Our target is a UbiC transcription regulator-associated domain-containing protein from Paenibacillaceae.

Its sequence is: MPISKYESKFPPVEVFLTRFFDFESDILIFEQETKIPIPTISKGDIIELFEDDYVVKERKFAFNEDAFFTIYRIEMLDF

The starting antibody Fv, with its heavy chain (HC) and light chain (LC) each numbered sequentially, is: VH: EVQLVQSGAEVKKPGASVKVSCKASGYRFTLFFYHWVRQAPGQGLEWIGYILPFEGRTTYRRKFQGRVTMTADTSTSTVYMELSSLRSEDTAVYYCAREGLFYNDLAYWGQGTLVTVSS VL: DVQVTQSPSSLSASVGDRVTITCRSSQSFYEKFGRNLFSWYLHKPGKAPQLLIYEASKLDSGVPDRFSGSGSGTDFTLTISSLQPEDFATYYCQQRFGSEITFGQGTKVEIK

Folding the sequences together gives this model.
């Protein structure tokens, strides 16, 4: 199949949105919009947000015409 | 443009079940929380629960736990709420609502579905 | 378990009046993650509810600036600075506690 016939019909992704939800409550903790992707964070990794540590419980990537979404569900480490 | 279109009115007998649908359009269906809220005649708004279609993740108000089931069909961009063991006090207008993209509130609402439970 | 008590239950006012509606949580609301998860809605008979205020004080898109919200902790206020004929409605506050949402019982605003 010729590559030109199956070239992308979507514009380049211009927005990368990363969202961090609290795992238990589904409350949005933090999000960041960027023009380039941020490095991915693996399930089980520890991330510090606002001086608190969280473990990454789940992640998913999602796609639409003009944005790429990275969704993390994180759980606060109390100690 | 975000639109939420609900199924038509239902009349049920006590003990039956009802399944209300809410078809979403506009933005990507699976990434948003969809809530169900009802209003009985002469009463205020009552939150029932939510679903995130992306994961099938649900949370229900304790009062409805065991009687309510929320599901989603990604191929049709539709969320469903099923309420079982119906009683006369379940007579209400049932609304679906979608959260806004960046703030945890109910920014978009369906037109409502009247469910009447009568003997 | 958590209750949100809205006051008053109803009121009558004239066009141009300043109207204040309050909500009080039966337990303290904490601003987890730096966010105040409190909202106000307008509901007219035969129509779907409409979001007015989110995060206690932020106006939703298209909402007239005569509406304002304030408060934190357990006490929240919706103010209509100059009541208009189209503001005849029932108003609900809403607070999120963890994964659950609780509405106030509503305030019916009647135009004299």
């Amino acid at each position: 199949m010729p590559i030109s016939k199956y070239e992308s019909k979507f514009p380049p992704v211009e927005v990368f949105l990363t969202r961090f939800f609290d795992f238990e409550s589904d409350i949005l903790i933090f999000e960041q919009e960027t023009k380039i992707p941020i490095p991915t964070i693996s399930k089980g990794d520890i991330i510090e947000l606002f001086e608190d540590d969280y473990v990454v419980k789940e992640r998913k990537f999602a796609f639409n015409e003009d944005a790429f979404f990275t969704i993390y569900r994180i759980e606060m480490l109390d100690f | 443009e975000v639109q939420l279109v609900q199924s038509g009115a239902e009349v049920k007998k006590p003990g039956a079940s009802v399944k209300v649908s809410c078809k979403a359009s506009g933005y990507r269906f699976t990434l948003f929380f969809y809530h169900w809220v009802r209003q009985a005649p002469g009463q205020g708004l009552e939150w029932i629960g939510y679903i995130l279609p992306f994961e099938g993740r649900t949370t229900y108000r304790r009062k409805f736990q065991g009687r309510v089931t929320m599901t989603a069909d990604t191929s049709t961009s539709t969320v469903y709420m099923e309420l079982s063991s119906l009683r006369s006090e379940d007579t209400a207008v049932y609304y679906c609502a979608r959260e806004g993209l960046f703030y945890n509130d109910l920014a978009y609402w369906g037109q409502g579905t009247l469910v009447t439970v009568s003997s | 378990d958590v209750q949100v008590t809205q006051s008053p239950s109803s009121l009558s006012a004239s066009v141009g009046d300043r109207v204040t509606i309050t909500c009080r949580s039966s337990q303290s609301f904490y601003e987890k993650f730096g966010r105040n998860l409190f909202s106000w809605y307008l509901h007219k008979p035969g129509k779907a509810p409409q979001l007015l205020i989110y995060e206690a004080s932020k106006l939703d898109s298209g909402v007239p600036d005569r509406f304002s919200g304030s408060g934190s902790g357990t006490d929240f206020t919706l103010t209509i600075s100059s009541l208009q004929p189209e503001d005849f409605a029932t108003y609900y506050c809403q607070q999120r506690f963890g994964s659950e949402i609780t509405f106030g019982q509503g305030t019916k605003v009647e135009i004299k």

Every structure and effect on binding here is a computed guess, presumably a sensible one, and nothing has been measured.

We begin with LC R35E in CDR-L1, where the arginine donates a hydrogen bond to the backbone of target Leu28. The mutation is predicted to be tolerated but brings no gain, so we keep the starting design. The glutamate finds no lasting partner, while elsewhere HC Leu101 settles against target Glu31. That backbone bond seems dispensable, or the new contact makes up for it.

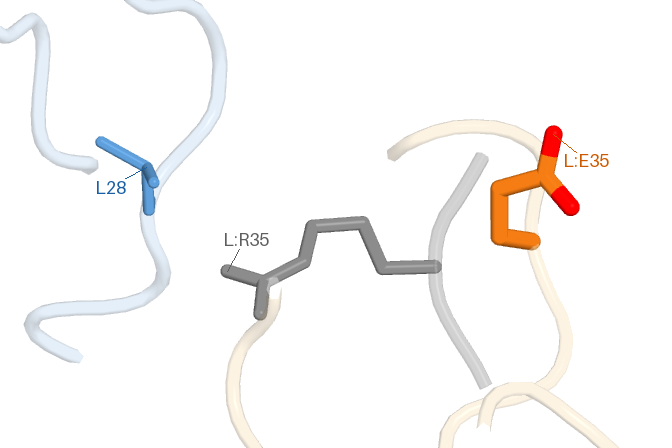
LC R35E beside target Leu28, with the old side chain in gray, the new one in orange and the target in blue. In every panel, a dashed line is a polar contact in that particular model; some don't hold up in repeat predictions, and the text doesn't count them.

Now try the same charge reversal in CDR-H2, HC R57E. This arginine forms a salt bridge with target Asp26, hydrogen-bonds to the backbone of target Phe23 and lies against target Arg73 despite their like charges. Predicted affinity falls. The variant cannot be placed reliably, but a glutamate would plausibly lose both bonds and repel Asp26.

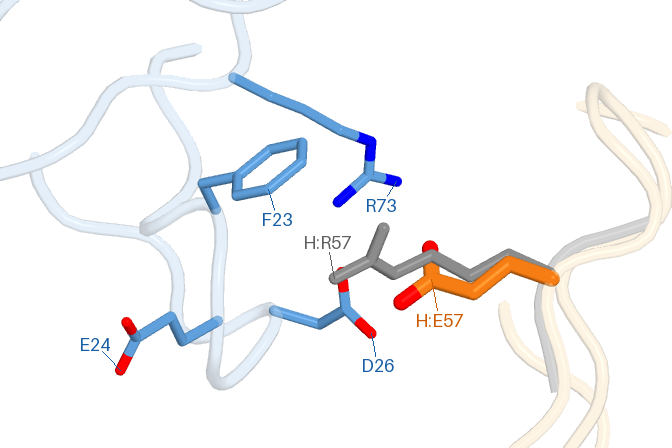
HC R57E overlaid on the earlier pose, with target Phe23, Glu24, Asp26 and Arg73.

In the same loop, HC E55D shortens a glutamate that pairs with target Arg73 and sits close to target Glu58. This is a better predicted binder, and it becomes the best design so far. The aspartate keeps the salt bridge and, in this model, stays clear of Glu58, probably preserving the attraction with less repulsion.

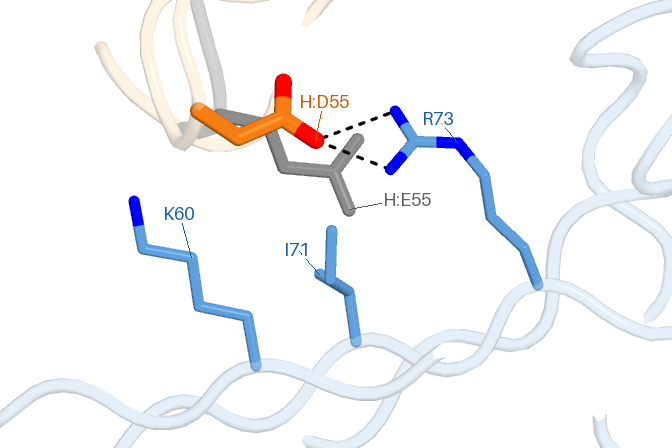
HC E55D with target Lys60, Ile71 and Arg73, the old binder overlaid on the new pose.

Carrying HC Asp55 forward, we come to HC Y50Q. This CDR-H2 tyrosine both rests against target Asp26 and hydrogen-bonds to it. The mutation is predicted to be damaging. Glutamine keeps the hydrogen bond but loses the packing, and a new contact between HC Leu52 and target Phe21 does not compensate. The ring itself appears to matter.

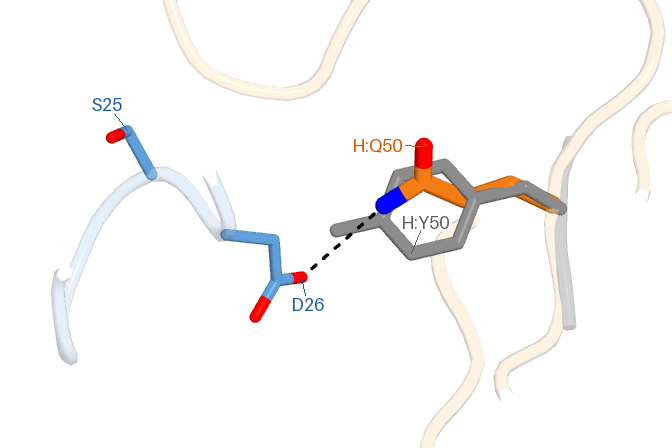
HC Y50Q beside target Ser25 and Asp26.

HC D55K puts a lysine in place of the aspartate that pairs with target Arg73. We get a poorer predicted binder, so the aspartate stays. No dependable pose emerges, but the likely cause is that a positive charge now faces Arg73, where both acids made a salt bridge.

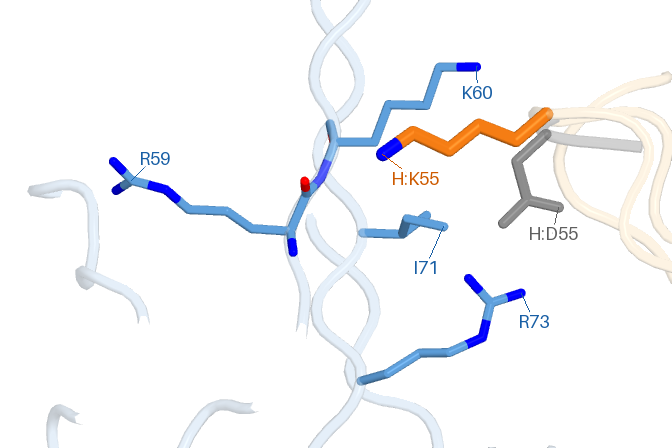
HC D55K overlaid on the earlier pose, with target Arg59, Lys60, Ile71 and Arg73.

What about HC Y50N, a small amide in place of the tyrosine touching target Asp26? Predicted affinity falls sharply, and the binding geometry becomes uncertain. Asparagine lacks the ring and is shorter than glutamine, so it may be unable to make even the hydrogen bond.

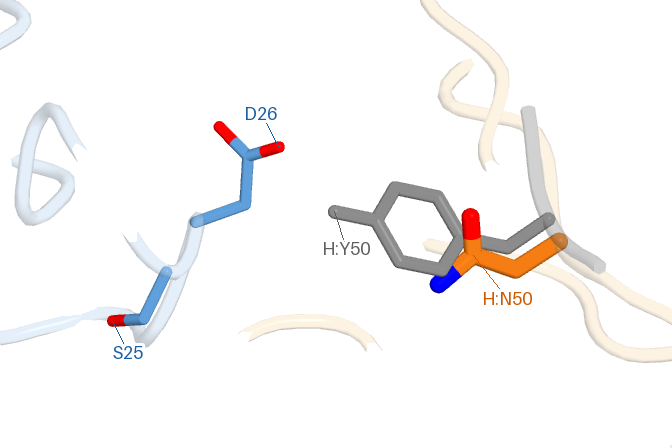
HC Y50N beside target Ser25 and Asp26.

Over in CDR-L3, LC R96I replaces an arginine that hydrogen-bonds to the backbone of target Ser25. This design is a poorer predicted binder than the best so far. Its contacts cannot be assigned with confidence, but an isoleucine side chain has no way to donate that bond, which may explain the loss.

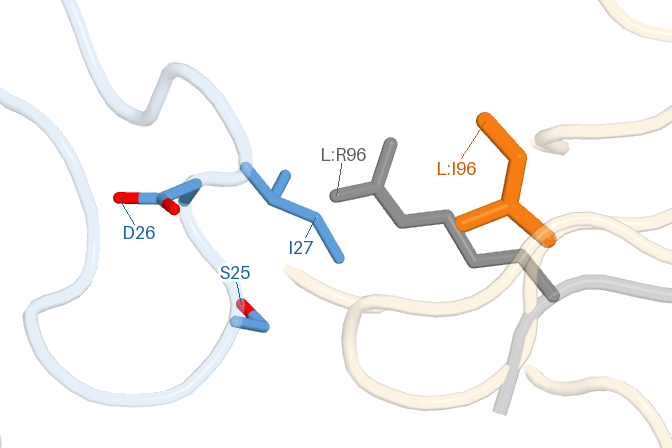
LC R96I near target Ser25, Asp26 and Ile27.

LC R96L trades the same arginine, with its bond to target Ser25, for a differently branched hydrophobic residue. It is predicted to be severely damaging. The missing donor is again a reasonable suspect, though without a trustworthy pose we cannot say why leucine fares worse than isoleucine.

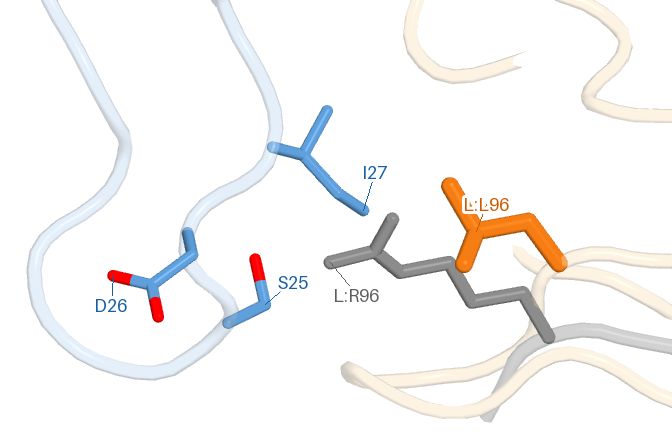
LC R96L near target Ser25, Asp26 and Ile27.

We move to CDR-H1 for HC L31I. In the best design so far, this leucine touches target Leu17, Arg19 and Phe69, and its backbone hydrogen-bonds to Arg19. Predicted affinity rises, and we keep the mutation alongside HC Asp55. Isoleucine retains the Arg19 and Phe69 contacts and meets target Ile71 in place of Leu17. Elsewhere, HC Tyr27 reaches target Glu65, HC Leu52 meets target Ile71, and HC Asn104 bonds to the backbone of target Asp26. Branching nearer the backbone may suit this largely hydrophobic patch of strands and let the other loops settle.

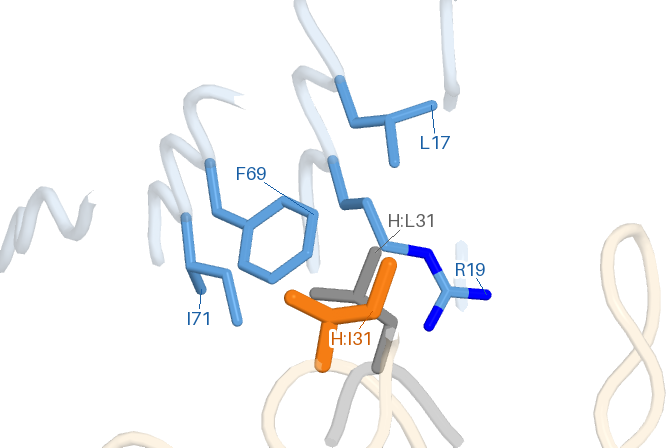
HC L31I among target Leu17, Arg19, Phe69 and Ile71.

On that background, LC R96G removes the side chain that bonds to the backbone of target Ser25. The result is a much poorer predicted binder with no well-defined placement. Glycine gives up the arginine's reach and may also loosen the loop.

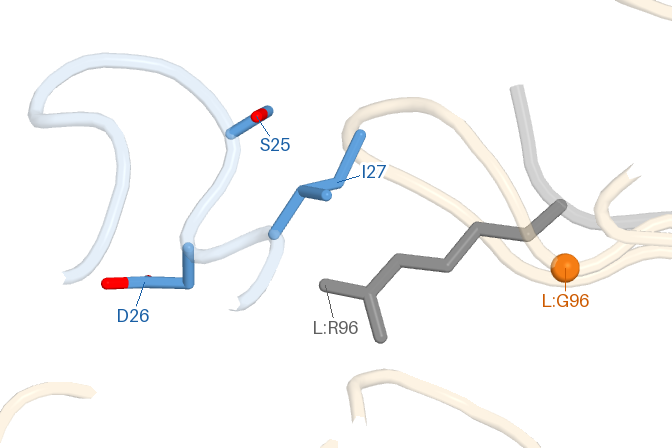
LC R96G overlaid on the earlier pose, with target Ser25, Asp26 and Ile27.

LC R96Y offers a large side chain with its own hydrogen-bond donor in place of the arginine reaching target Ser25. Predicted affinity falls steeply, and the pose is again unresolved. Since branched, tiny and aromatic replacements all lose ground, this site probably depends on arginine's particular mix of length, charge and hydrogen bonding.

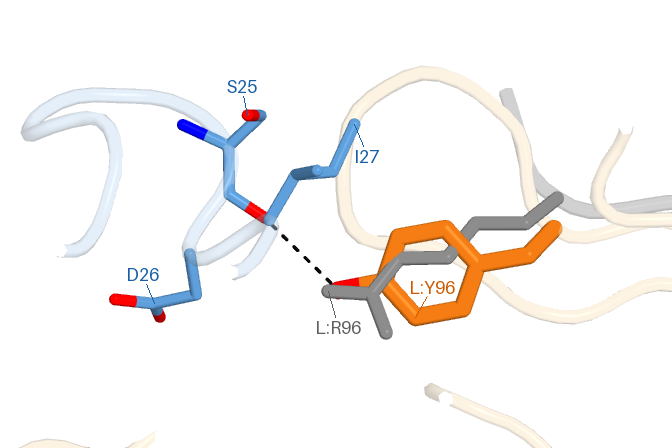
LC R96Y near target Ser25, Asp26 and Ile27.

In CDR-L1, LC F29M changes a phenylalanine that only grazes target Ile27. Predicted affinity is essentially unchanged, and the mutation is not kept. Methionine makes no consistent contact, and HC Leu52 slips off target Ile71. This position seems to contribute little to the interface.

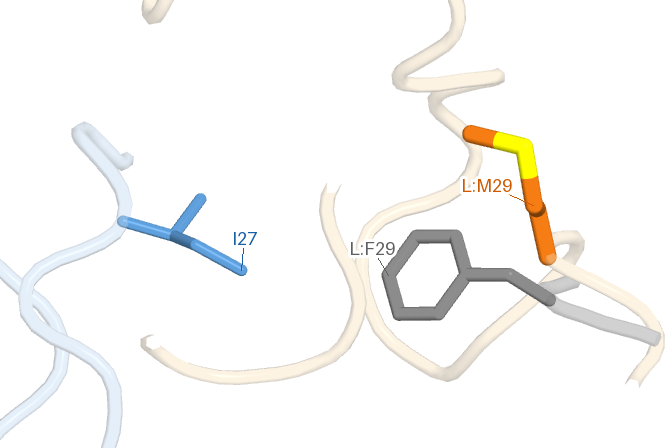
LC F29M near target Ile27.

HC Y27R brings a positive charge to CDR-H1, where the tyrosine lies against target Glu65 and Asp66. The mutation is predicted to be tolerated, with no advantage, so the tyrosine stays. Arginine does form a salt bridge with Asp66, but the ring's packing is gone, as is the bond from HC Asn104 to the backbone of target Asp26. The gains and losses may simply cancel.

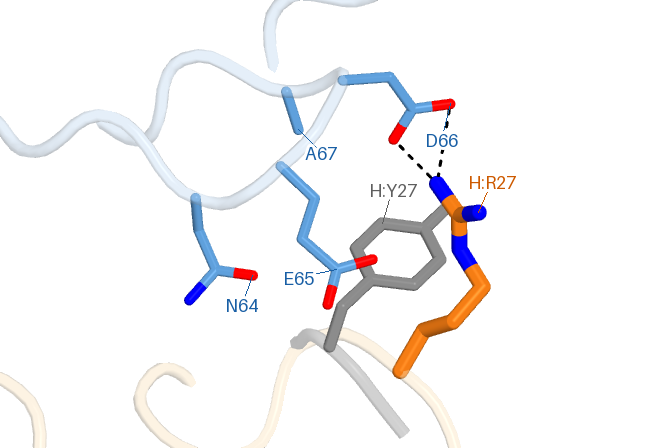
HC Y27R beside target Asn64, Glu65, Asp66 and Ala67.

HC L101R introduces an arginine into CDR-H3. The leucine there leans on target Glu31, and its backbone hydrogen-bonds to target Arg19. This is predicted to be strongly advantageous, giving a new best design so far. Arginine keeps both interactions and adds salt bridges to target Glu31 and Glu33. Pairing with these neighboring acids apparently outweighs both the nearby positive charge of Arg19 and the loss of the contact between HC Leu52 and target Ile71.

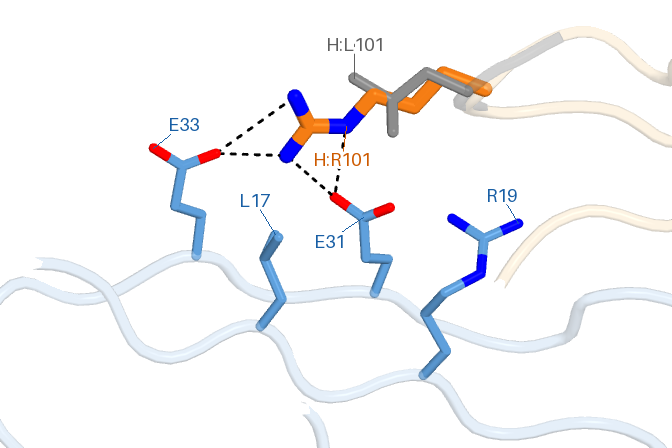
HC L101R among target Leu17, Arg19, Glu31 and Glu33.

With HC Arg101 in place, we revisit HC R57E. The surroundings of HC Arg57 have shifted: it still lies against target Arg73, but its salt bridge is now with target Glu58. The design is a far poorer predicted binder. We have no reliable structure for it, but in both backgrounds this arginine has an acidic partner, which glutamate would presumably repel.

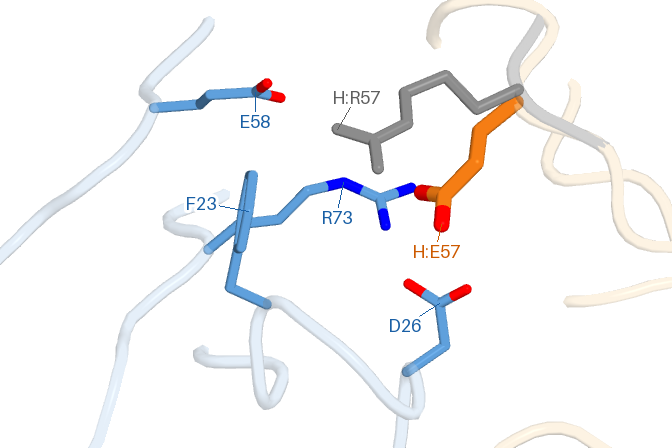
HC R57E overlaid on the earlier pose, with target Phe23, Asp26, Glu58 and Arg73.

In CDR-H3, HC N104F replaces an asparagine that touches target Ile27 and hydrogen-bonds to the backbone on either side, at Asp26 and Leu28. Predicted affinity falls. Phenylalanine holds no stable contact, HC Ile31 loses its packing against target Arg19 and Ile71, and HC Phe32 also leaves Arg19. New contacts from HC Tyr27, Asp55 and Arg57 to target Asp66, Ile71 and Phe23, respectively, do not make up the difference. This stretch of backbone likely suits a small amide better than a bulky ring.

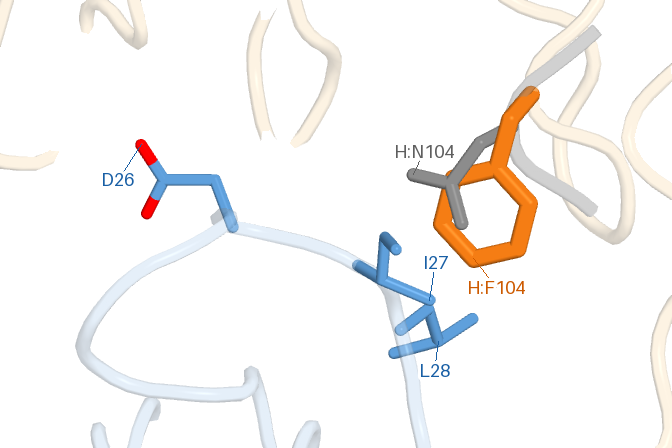
HC N104F beside target Asp26, Ile27 and Leu28.

The best design overall therefore combines HC E55D, HC L31I and HC L101R, and it is a far better predicted binder than the start.

Its sequence is: VH: EVQLVQSGAEVKKPGASVKVSCKASGYRFTIFFYHWVRQAPGQGLEWIGYILPFDGRTTYRRKFQGRVTMTADTSTSTVYMELSSLRSEDTAVYYCAREGRFYNDLAYWGQGTLVTVSS VL: DVQVTQSPSSLSASVGDRVTITCRSSQSFYEKFGRNLFSWYLHKPGKAPQLLIYEASKLDSGVPDRFSGSGSGTDFTLTISSLQPEDFATYYCQQRFGSEITFGQGTKVEIK

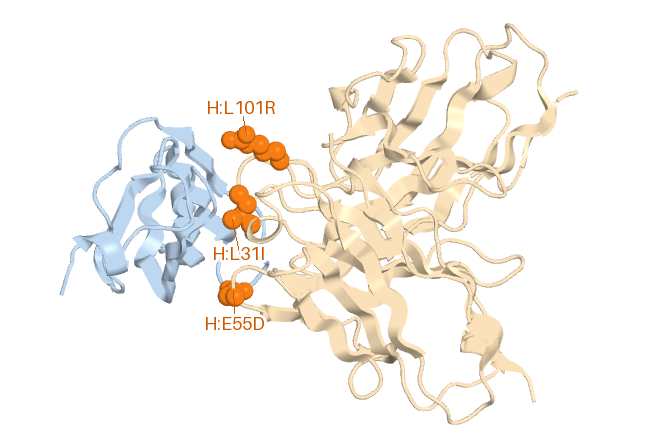
The whole final complex, with the target in pale blue, the binder in pale orange and the mutated side chains as orange spheres.

So what does this target want? The predictions favor charges matched to its strands: an arginine at HC 101 for target Glu31 and Glu33, an acid at HC 55 for target Arg73, and an arginine at HC 57 for target Glu58 or Asp26. Aspartate is preferred at HC 55, although it too lies near target Glu58 in the final model, so reduced repulsion is a tentative explanation. An extra salt bridge is no guarantee of a gain, as HC 27 shows.

They also favor isoleucine at HC 31 against target Phe69 and Ile71. Along the target loop from Ser25 to Leu28, they favor side chains that can donate hydrogen bonds: tyrosine at HC 50, asparagine at HC 104 and arginine at LC 96. HC Phe33, HC Phe54 and LC Phe33 supply aromatic packing in the model but remain untested, while LC 29 and LC 35 each accept the one substitution tried.

What the predictions discourage is reversing the charge at HC 55 or HC 57, shrinking HC Tyr50 to an amide, or placing hydrophobic side chains where LC Arg96 and HC Asn104 meet the target's backbone.